The binder covers a largely helical surface near the N-terminus of a bacterial uracil-DNA glycosylase-like domain-containing protein. One target helix presents an exposed phenylalanine and several alanines, bordered by charged side chains. A second offers glutamates and an arginine before running into a loop.

Target sequence: MDAPKTLASEFERAARRALLTQSHIASLVRLVESMREAKGPGYKVPDFDPLDGGINAQVLFLLEAPGPKAITSGFVSRNNPDETAKNFFLLNEKAGIDRRRTMIWNAVPWYIGSGTKVRPAKRDDVREADEWLKALMATLQQLQIVVFVGQKAMYAQGVVQRCRPDVQVMKMPHPSPMFINRSPDNRARALEALQEISVRMATSEA

Starting binder, a 76-residue minibinder with three helices: SSEEEEEEIQEKFLRKLRKLIRKERKFDKRVEESGDSGSEDDAKERAKINKQFLKLFQKYPKAARKARESSSSDDD

Folding the sequences together gives this model.
Amino acid sequence: MDAPKTLASEFERAARRALLTQSHIASLVRLVESMREAKGPGYKVPDFDPLDGGINAQVLFLLEAPGPKAITSGFVSRNNPDETAKNFFLLNEKAGIDRRRTMIWNAVPWYIGSGTKVRPAKRDDVREADEWLKALMATLQQLQIVVFVGQKAMYAQGVVQRCRPDVQVMKMPHPSPMFINRSPDNRARALEALQEISVRMATSEA
Amino acid sequence: SSEEEEEEIQEKFLRKLRKLIRKERKFDKRVEESGDSGSEDDAKERAKINKQFLKLFQKYPKAARKARESSSSDDD
Repeated sequence: MDAPKTLASEFERAARRALLTQSHIASLVRLVESMREAKGPGYKVPDFDPLDGGINAQVLFLLEAPGPKAITSGFVSRNNPDETAKNFFLLNEKAGIDRRRTMIWNAVPWYIGSGTKVRPAKRDDVREADEWLKALMATLQQLQIVVFVGQKAMYAQGVVQRCRPDVQVMKMPHPSPMFINRSPDNRARALEALQEISVRMATSEA
Repeated sequence: SSEEEEEEIQEKFLRKLRKLIRKERKFDKRVEESGDSGSEDDAKERAKINKQFLKLFQKYPKAARKARESSSSDDD
């Protein structure tokens, strides 16, 4: 259905809202509500994308924190109308990764920064989010692989490994246009990481 | 004709959809302006709005598919 940047459309945003009642995502919607209740309205937390696998995900792609387009659309999604999401969408598609076996989330679930300017996540931001990351890890009973996307997401590695010593930990370059579009070598490295993930997803199906 | 009926149903669906989107925007604005921590009332209202989107798409499934196809492939 599926194309980069479709969440620029109000229609597509509404269609996503309609899917948040489905069984694969319902408990994650409640998890996000618990974040909103604890943090208050000054902390904007987008939902998990119901077009991804939800609680059925075998792979979690963990990024740093939601960007402005995720706040506007209301979803942490590879369909957000930014270049990072577009790169991630196209690379996953080229690697043959079925989004319904995956999910995307952030080490810091809420928007960080001042006004319209996002700041880099700090270790303290990630620590503050630990309890919800632990809750997420407990919910994902099918999870086999956590992929840290970019360097800041790796601040969450200790929590992930302590909570789920059973999952594989992998890394991939951030699909930022500042990195990916800068050279073909950078794009090739990102694609190679996703191809390795795809291979591991296929062998774990047995 | 059946084409005219489909267009009328399509227009009704889009009108109801825009109204529900406006309701969601009003809700988001009220939550942002509240100044207090998020509440169970806010979570319940958000869940209610999500269910309203679901019921709308369930009531007009053909119109929803047509609207999606238009938004993804063609200019109006």

Nothing here was measured: the structures and the outcomes all come from computational prediction. Each variant carries substitutions in the binder and is compared with the parent sequence, the best design up to that point.

## Positions 31, 38 and 40

With Val31 to Ile, Gly38 to Met and Glu40 to Gln, predicted affinity decreases. Ile31 only grazes target Pro41 and Gln40 only grazes target Glu37, like the residues they replace. Met38, in the binder's loop, now packs against target Arg36 and Glu37. These contacts do not explain the decline.

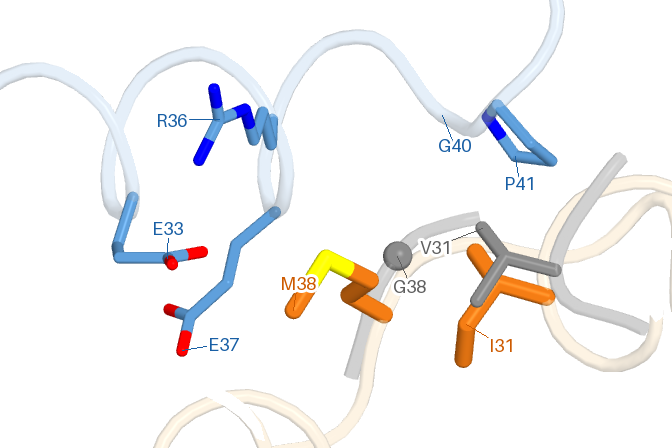
Gly38 to Met and Val31 to Ile near target Arg36, Glu37 and Pro41, with old side chains in gray, new ones in orange and target residues in blue. In every panel, a dashed line is a polar contact in that particular model; the text counts only contacts that most of the models share.

## Positions 21 and 25

Ile21 to Arg and Arg25 to Lys, both in the first helix, are together predicted to be very damaging. Ile21 packs against target Glu10 and Ala14, while Arg25 forms a salt bridge with that glutamate. In the variant, Arg21 takes over the bridge but leaves Ala14, and Lys25 has no stable partner. The tail residue Asp75 picks up target Ser9. Trading nonpolar packing for a charge may be the cost.

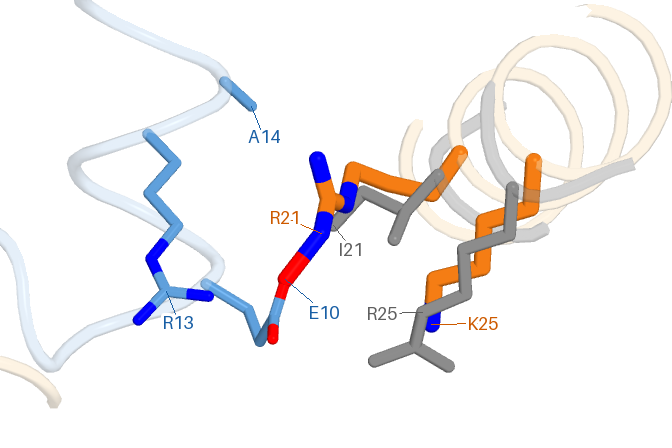
Ile21 to Arg and Arg25 to Lys beside target Glu10, Arg13 and Ala14.

## Positions 38 and 75

Gly38 to Gln with Asp75 to Asn leaves predicted affinity about unchanged. Gly38 merely brushes the target around Arg36 and Pro41, and Gln38 makes no lasting contact in this model. Position 75 has no steady partner with either side chain, so the parent sequence stays.

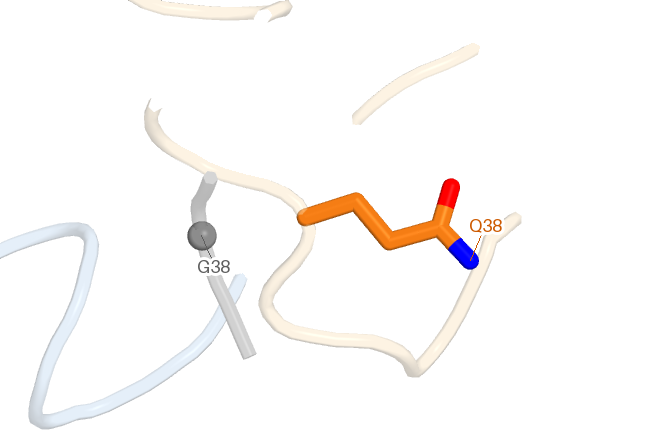
Gly38 to Gln, with the old binder laid onto the new pose and no target residue close enough to draw.

## Positions 38 and 53

Pairing Gly38 to Gln with Phe53 to Leu increases predicted affinity. This time Gln38 packs against target Arg36 and Pro41. In the second helix, Phe53 spans target Ala14, Arg17 and Ala18, whereas Leu53 rests on Ala18 alone, and the binder's Asn50 moves from target Leu20 to Arg17. A smaller hydrophobic residue may sit more comfortably on this shallow surface, though neither substitution is tested alone. Both enter the parent sequence.

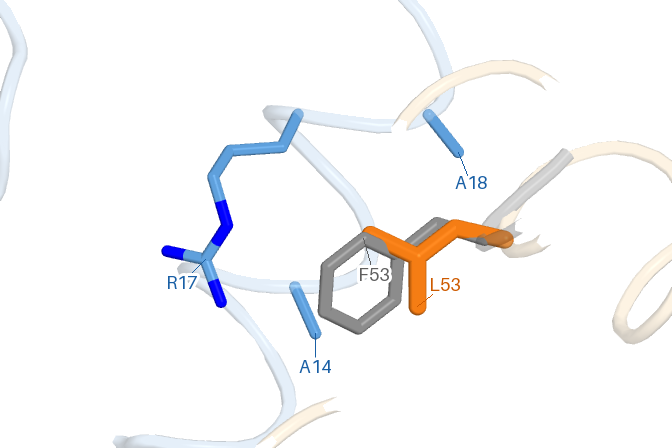
Phe53 to Leu facing target Ala14, Arg17 and Ala18.

## Positions 37 and 46

The variant with Ser37 to Met and Arg46 to Asp underperforms badly in silico. It has no reliable binding pose, so only the old contacts offer clues. Ser37 skims target Gly40 and Pro41, while Arg46 packs on target Glu33 and forms a salt bridge with it. Aspartate would put two negative charges together, a plausible cause.

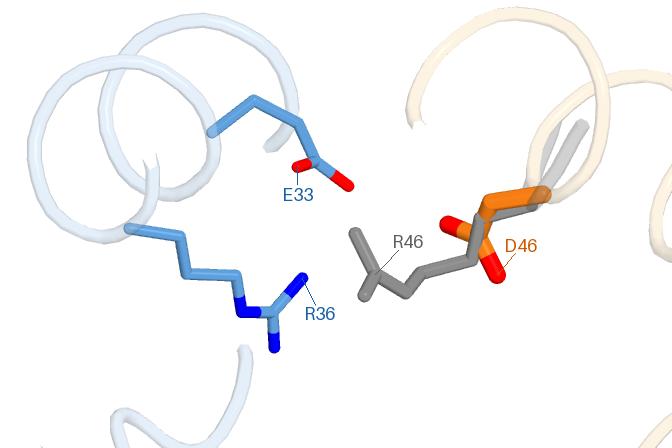
Arg46 to Asp near target Glu33 and Arg36, with the variant laid onto the earlier design's pose.

## Positions 37, 43 and 54

Ser37 to Pro, Ala43 to Ser and Leu54 to Ala are predicted to be advantageous as a set. Where serine hardly reaches the target, Pro37 lies along its Glu37, Ala38, Lys39 and Gly40. Ser43 keeps alanine's packing on target Glu33 and adds a hydrogen bond to target Glu37. The binder's Gln38 now hydrogen bonds to target Glu33 and pairs backbone to backbone with Arg36.

In exchange, Ala54 gives up leucine's packing on target Thr21, Asn50 leaves target Arg17, and the binder's Glu40 comes near the like-charged target Glu37. Proline may stiffen the loop in a useful shape, but the credit belongs to the group. All three are carried forward.

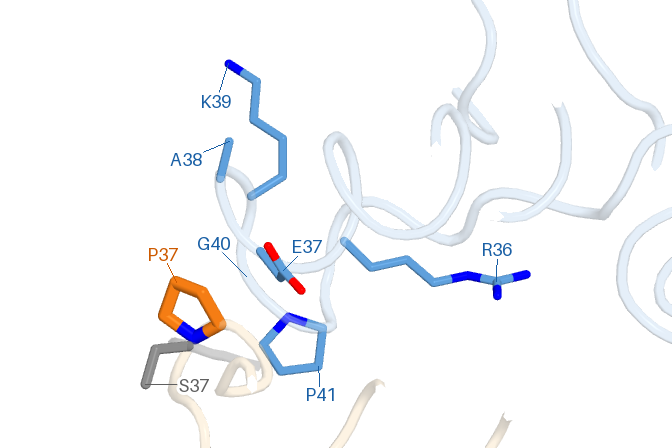
Ser37 to Pro alongside target Glu37, Ala38, Lys39 and Gly40.

## Positions 13 and 50

Predicted affinity drops sharply with Phe13 to Leu and Asn50 to Phe. No dependable pose emerges. In the parent sequence, Phe13 packs against target Phe11 and Asn50 against target Leu20. Leucine may cover the target's ring less well, or the bulky Phe50 may crowd the interface.

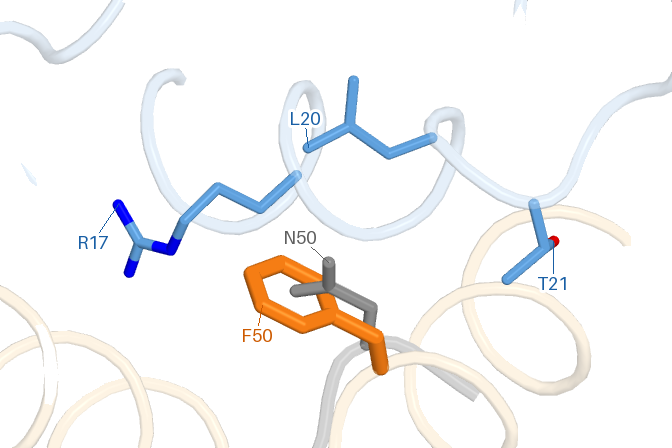
Asn50 to Phe near target Arg17, Leu20 and Thr21, with the variant laid onto the earlier design's pose.

## Positions 32 and 53

Glu32 to Pro plus Leu53 to Gln is predicted to be very harmful. Pro32 loses the salt bridge to target Lys44 and, lacking a backbone NH, may distort the first helix. Gln53 leaves target Ala18 to pack on Ala14 and hydrogen bond with Arg17. The binder also shifts, separating its Ile21 from target Ala14 and bringing its Glu24 near target Glu10. Either substitution could be responsible.

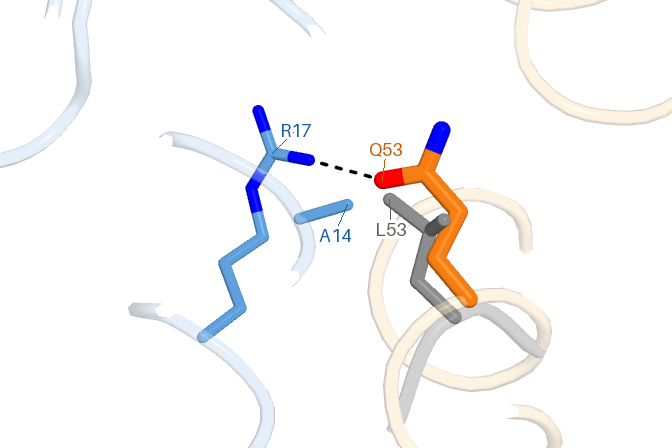
Leu53 to Gln beside target Ala14 and Arg17, with the old binder laid onto the new pose.

## Positions 36, 47 and 57

Asp36 to Lys, Ala47 to Arg and Phe57 to Met are predicted to be tolerated, with no net gain. Position 36 stays at the fringe. Unlike alanine, Arg47 reaches target Glu33 and forms a salt bridge, but the binder's Arg46 and Gln38 lose their bonds to it, so one partner seems to replace others. Phe57 covers target Phe11, Ala14, Ala15 and Ala18, of which Met57 retains Phe11 and Ala15.

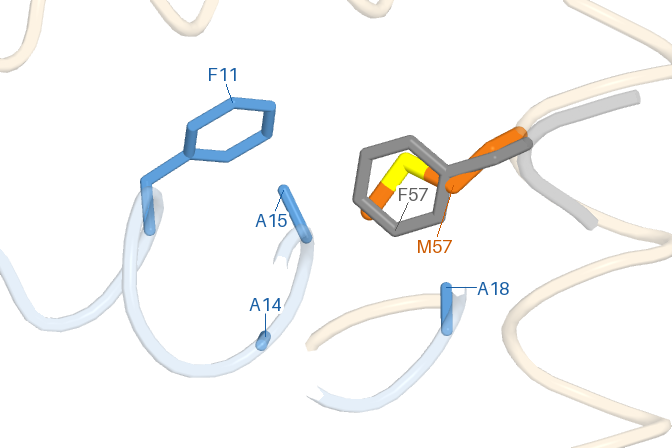
Phe57 to Met over target Phe11, Ala14, Ala15 and Ala18.

## Positions 32 and 51

Glu32 to Asp and Lys51 to Trp give a variant that performs much like its parent in silico. The shorter Asp32 loses the salt bridge to target Lys44, while Trp51 packs on target Thr21, which lysine only skims. The effects may cancel, or both sites may matter little.

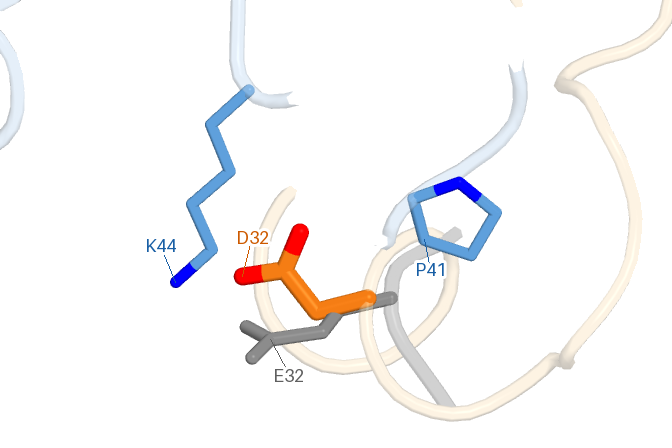
Glu32 to Asp near target Pro41 and Lys44.

## Positions 47 and 64

Predicted affinity holds steady with Ala47 to Arg and Ala64 to Val. Arg47 again bridges to target Glu33, but it also approaches the positive target Arg30. The binder's Gln38 loses its hydrogen bond to Glu33, and Ile21 loses its packing, which may offset the new bridge. Val64, in the third helix, only brushes target Phe11, as alanine does.

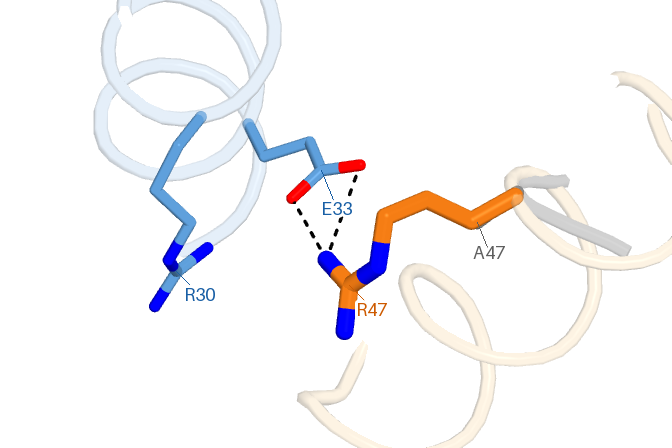
Ala47 to Arg with target Arg30 and Glu33.

## Positions 57 and 68

Phe57 to Ala with Arg68 to Asp is predicted to be severely damaging. The variant has no trustworthy pose. Alanine removes the ring that covers target Phe11 and its neighboring alanines. Arg68 packs on target Phe11 and Glu12 and forms a salt bridge with the latter, which aspartate would be expected to repel. Both losses could contribute.

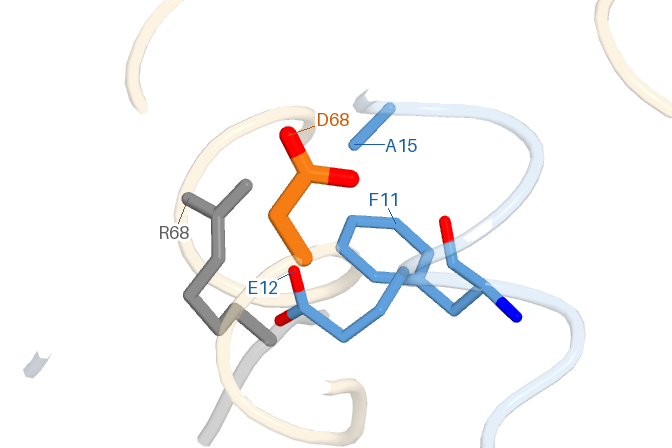
Arg68 to Asp near target Phe11, Glu12 and Ala15, with the variant laid onto the earlier design's pose.

## Positions 25 and 64

Arg25 to Lys and Ala64 to Val are predicted to be harmless, though no better than the parent sequence. Lys25 preserves the salt bridge to target Glu10, and Val64 remains marginal to target Phe11. Since lysine can serve here, the earlier drop with Arg21 and Lys25 more likely involves position 21, although the parent has since changed.

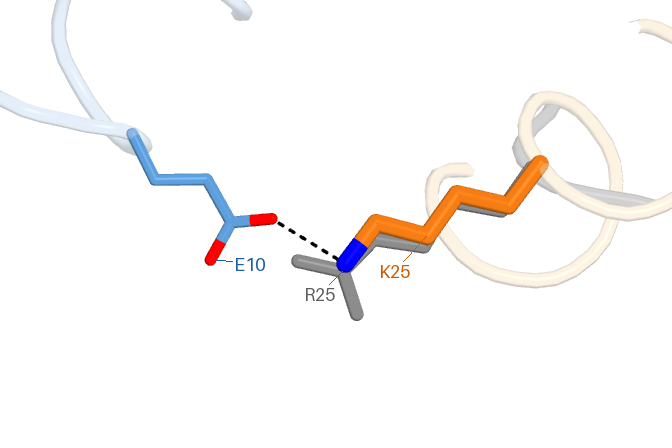
Arg25 to Lys opposite target Glu10.

## Positions 21 and 57

Combining Ile21 to Asn with Phe57 to Ile lowers predicted affinity. Asn21 swaps packing on target Glu10 and Ala14 for a hydrogen bond to Arg17, and the binder's Arg25 loses its bridge to Glu10. Ile57 holds only Ala15 of the target patch that phenylalanine covers. The new hydrogen bond apparently cannot make up for these losses.

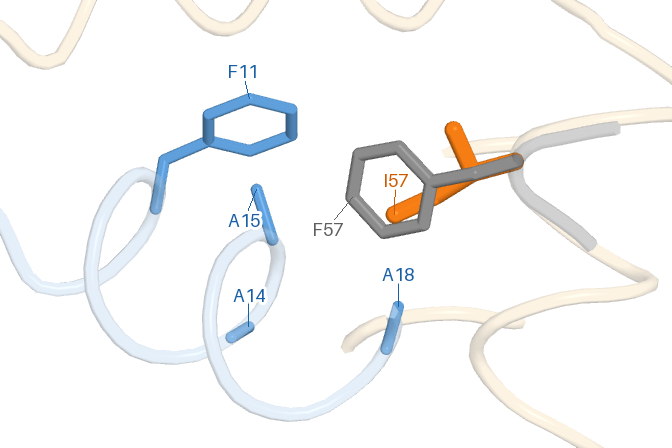
Phe57 to Ile facing target Phe11, Ala14, Ala15 and Ala18.

## Positions 40 and 53

With Glu40 to His and Leu53 to Asp, the design underperforms in silico. The contacts look attractive and do not explain this. His40 replaces a like-charge encounter with a hydrogen bond to target Glu37, while Asp53 stays on target Ala18 and adds a salt bridge to Arg17. One possibility is that stripping water from a carboxylate beside alanines costs more than the bridge returns.

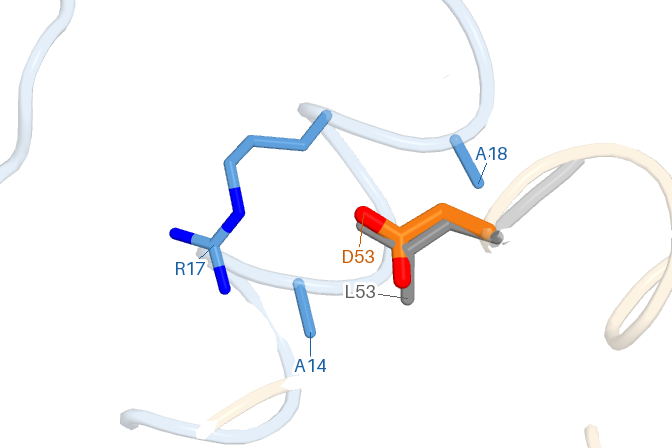
Leu53 to Asp among target Ala14, Arg17 and Ala18.

## Positions 25, 57 and 64

Arg25 to Lys, Phe57 to Met and Ala64 to Val make little difference to predicted affinity. Lys25 keeps the bridge to target Glu10, and Val64 still just grazes target Phe11. Met57 packs only on target Ala15, while the binder's Ala54 settles onto Ala18. Ile57 makes the same contact, so the decline in that variant may owe more to Asn21 or to isoleucine's branched shape.

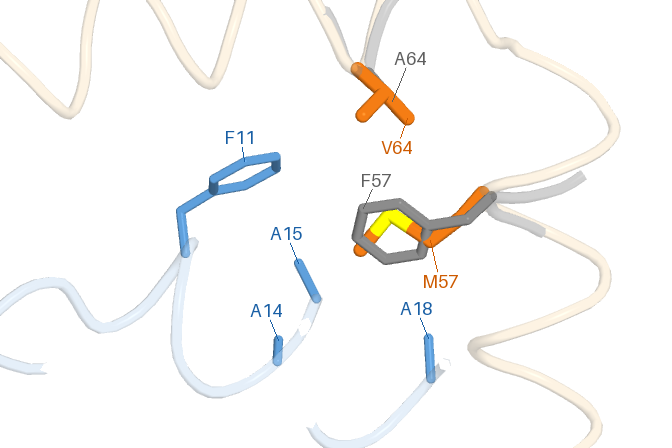
Phe57 to Met and Ala64 to Val near target Phe11, Ala14, Ala15 and Ala18.

## Positions 40, 48 and 75

Glu40 to Lys, Lys48 to Gln and Asp75 to Asn are predicted to be neutral overall. Lys40 turns the like-charge pairing with target Glu37 into a salt bridge but comes close to target Arg30, perhaps exchanging one repulsion for another. Positions 48 and 75 have no stable target contact before or after.

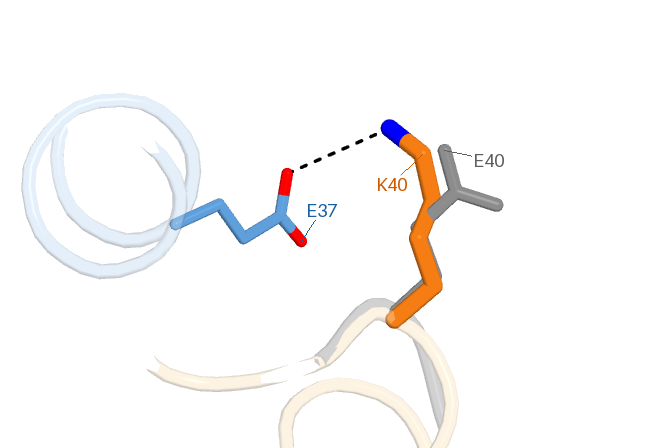
Glu40 to Lys next to target Glu37.

## Positions 46, 67 and 68

Arg46 to Asp, Ala67 to Val and Arg68 to Lys bring a steep fall in predicted affinity. No pose can be assigned with confidence. Asp46 would again set a negative charge against target Glu33 in place of a salt bridge. Val67 might also crowd target Phe11, where alanine packs, and Lys68 may not reproduce arginine's hold on Phe11 and Glu12. The recurrence makes Asp46 a suspect without isolating it.

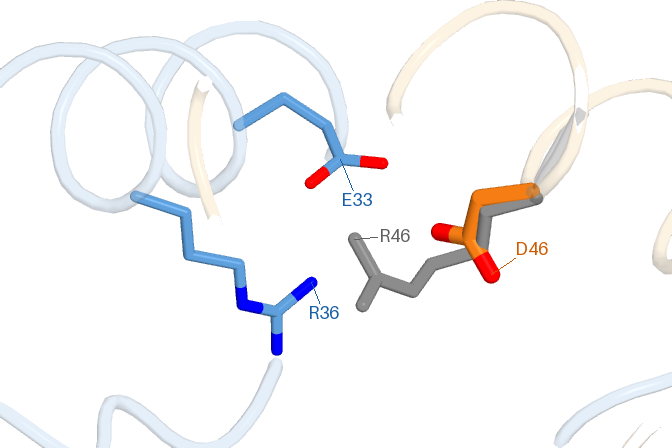
Arg46 to Asp by target Glu33 and Arg36, with the variant laid onto the earlier design's pose.

## The resulting design

The best design combines Gly38 to Gln and Phe53 to Leu with Ser37 to Pro, Ala43 to Ser and Leu54 to Ala. It outperforms the starting binder in silico, and its interface is modelled with confidence.

Final sequence: SSEEEEEEIQEKFLRKLRKLIRKERKFDKRVEESGDPQSEDDSKERAKINKQLAKLFQKYPKAARKARESSSSDDD

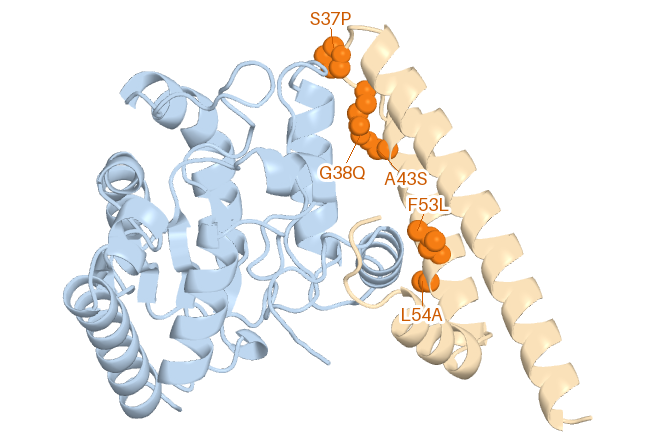
The final complex, with the target in pale blue, the binder in pale orange and side chains that differ from the start as orange spheres.

## What this target wants

The predictions favor a nonpolar cover for target Phe11 and the nearby alanines. The binder's Phe13, Leu17, Phe57, Ala67 and Arg68 surround the ring, with Ile21 on target Ala14 and Leu53 on target Ala18. Position 57 appears to need a large hydrophobic side chain, either phenylalanine or methionine. Every variant with a polar or charged residue at 21 or 53 fares worse, although each has other substitutions too.

Around that patch, the models favor positive binder residues facing target glutamates: arginine or lysine at 25 for Glu10, Arg46 for Glu33 and Arg68 for Glu12. The binder's Glu24 complements target Arg17. At the target's second helix and loop, the favored arrangement is Pro37 for close packing, with Gln38 and Ser43 for hydrogen bonds.

The predictions argue against aspartate at 46 or 68 and against shrinking 57 to alanine. They also suggest caution with proline at 32, or with leucine at 13 combined with phenylalanine at 50. Extra salt bridges from 40 or 47, both near target Arg30, bring no predicted gain in the variants tried.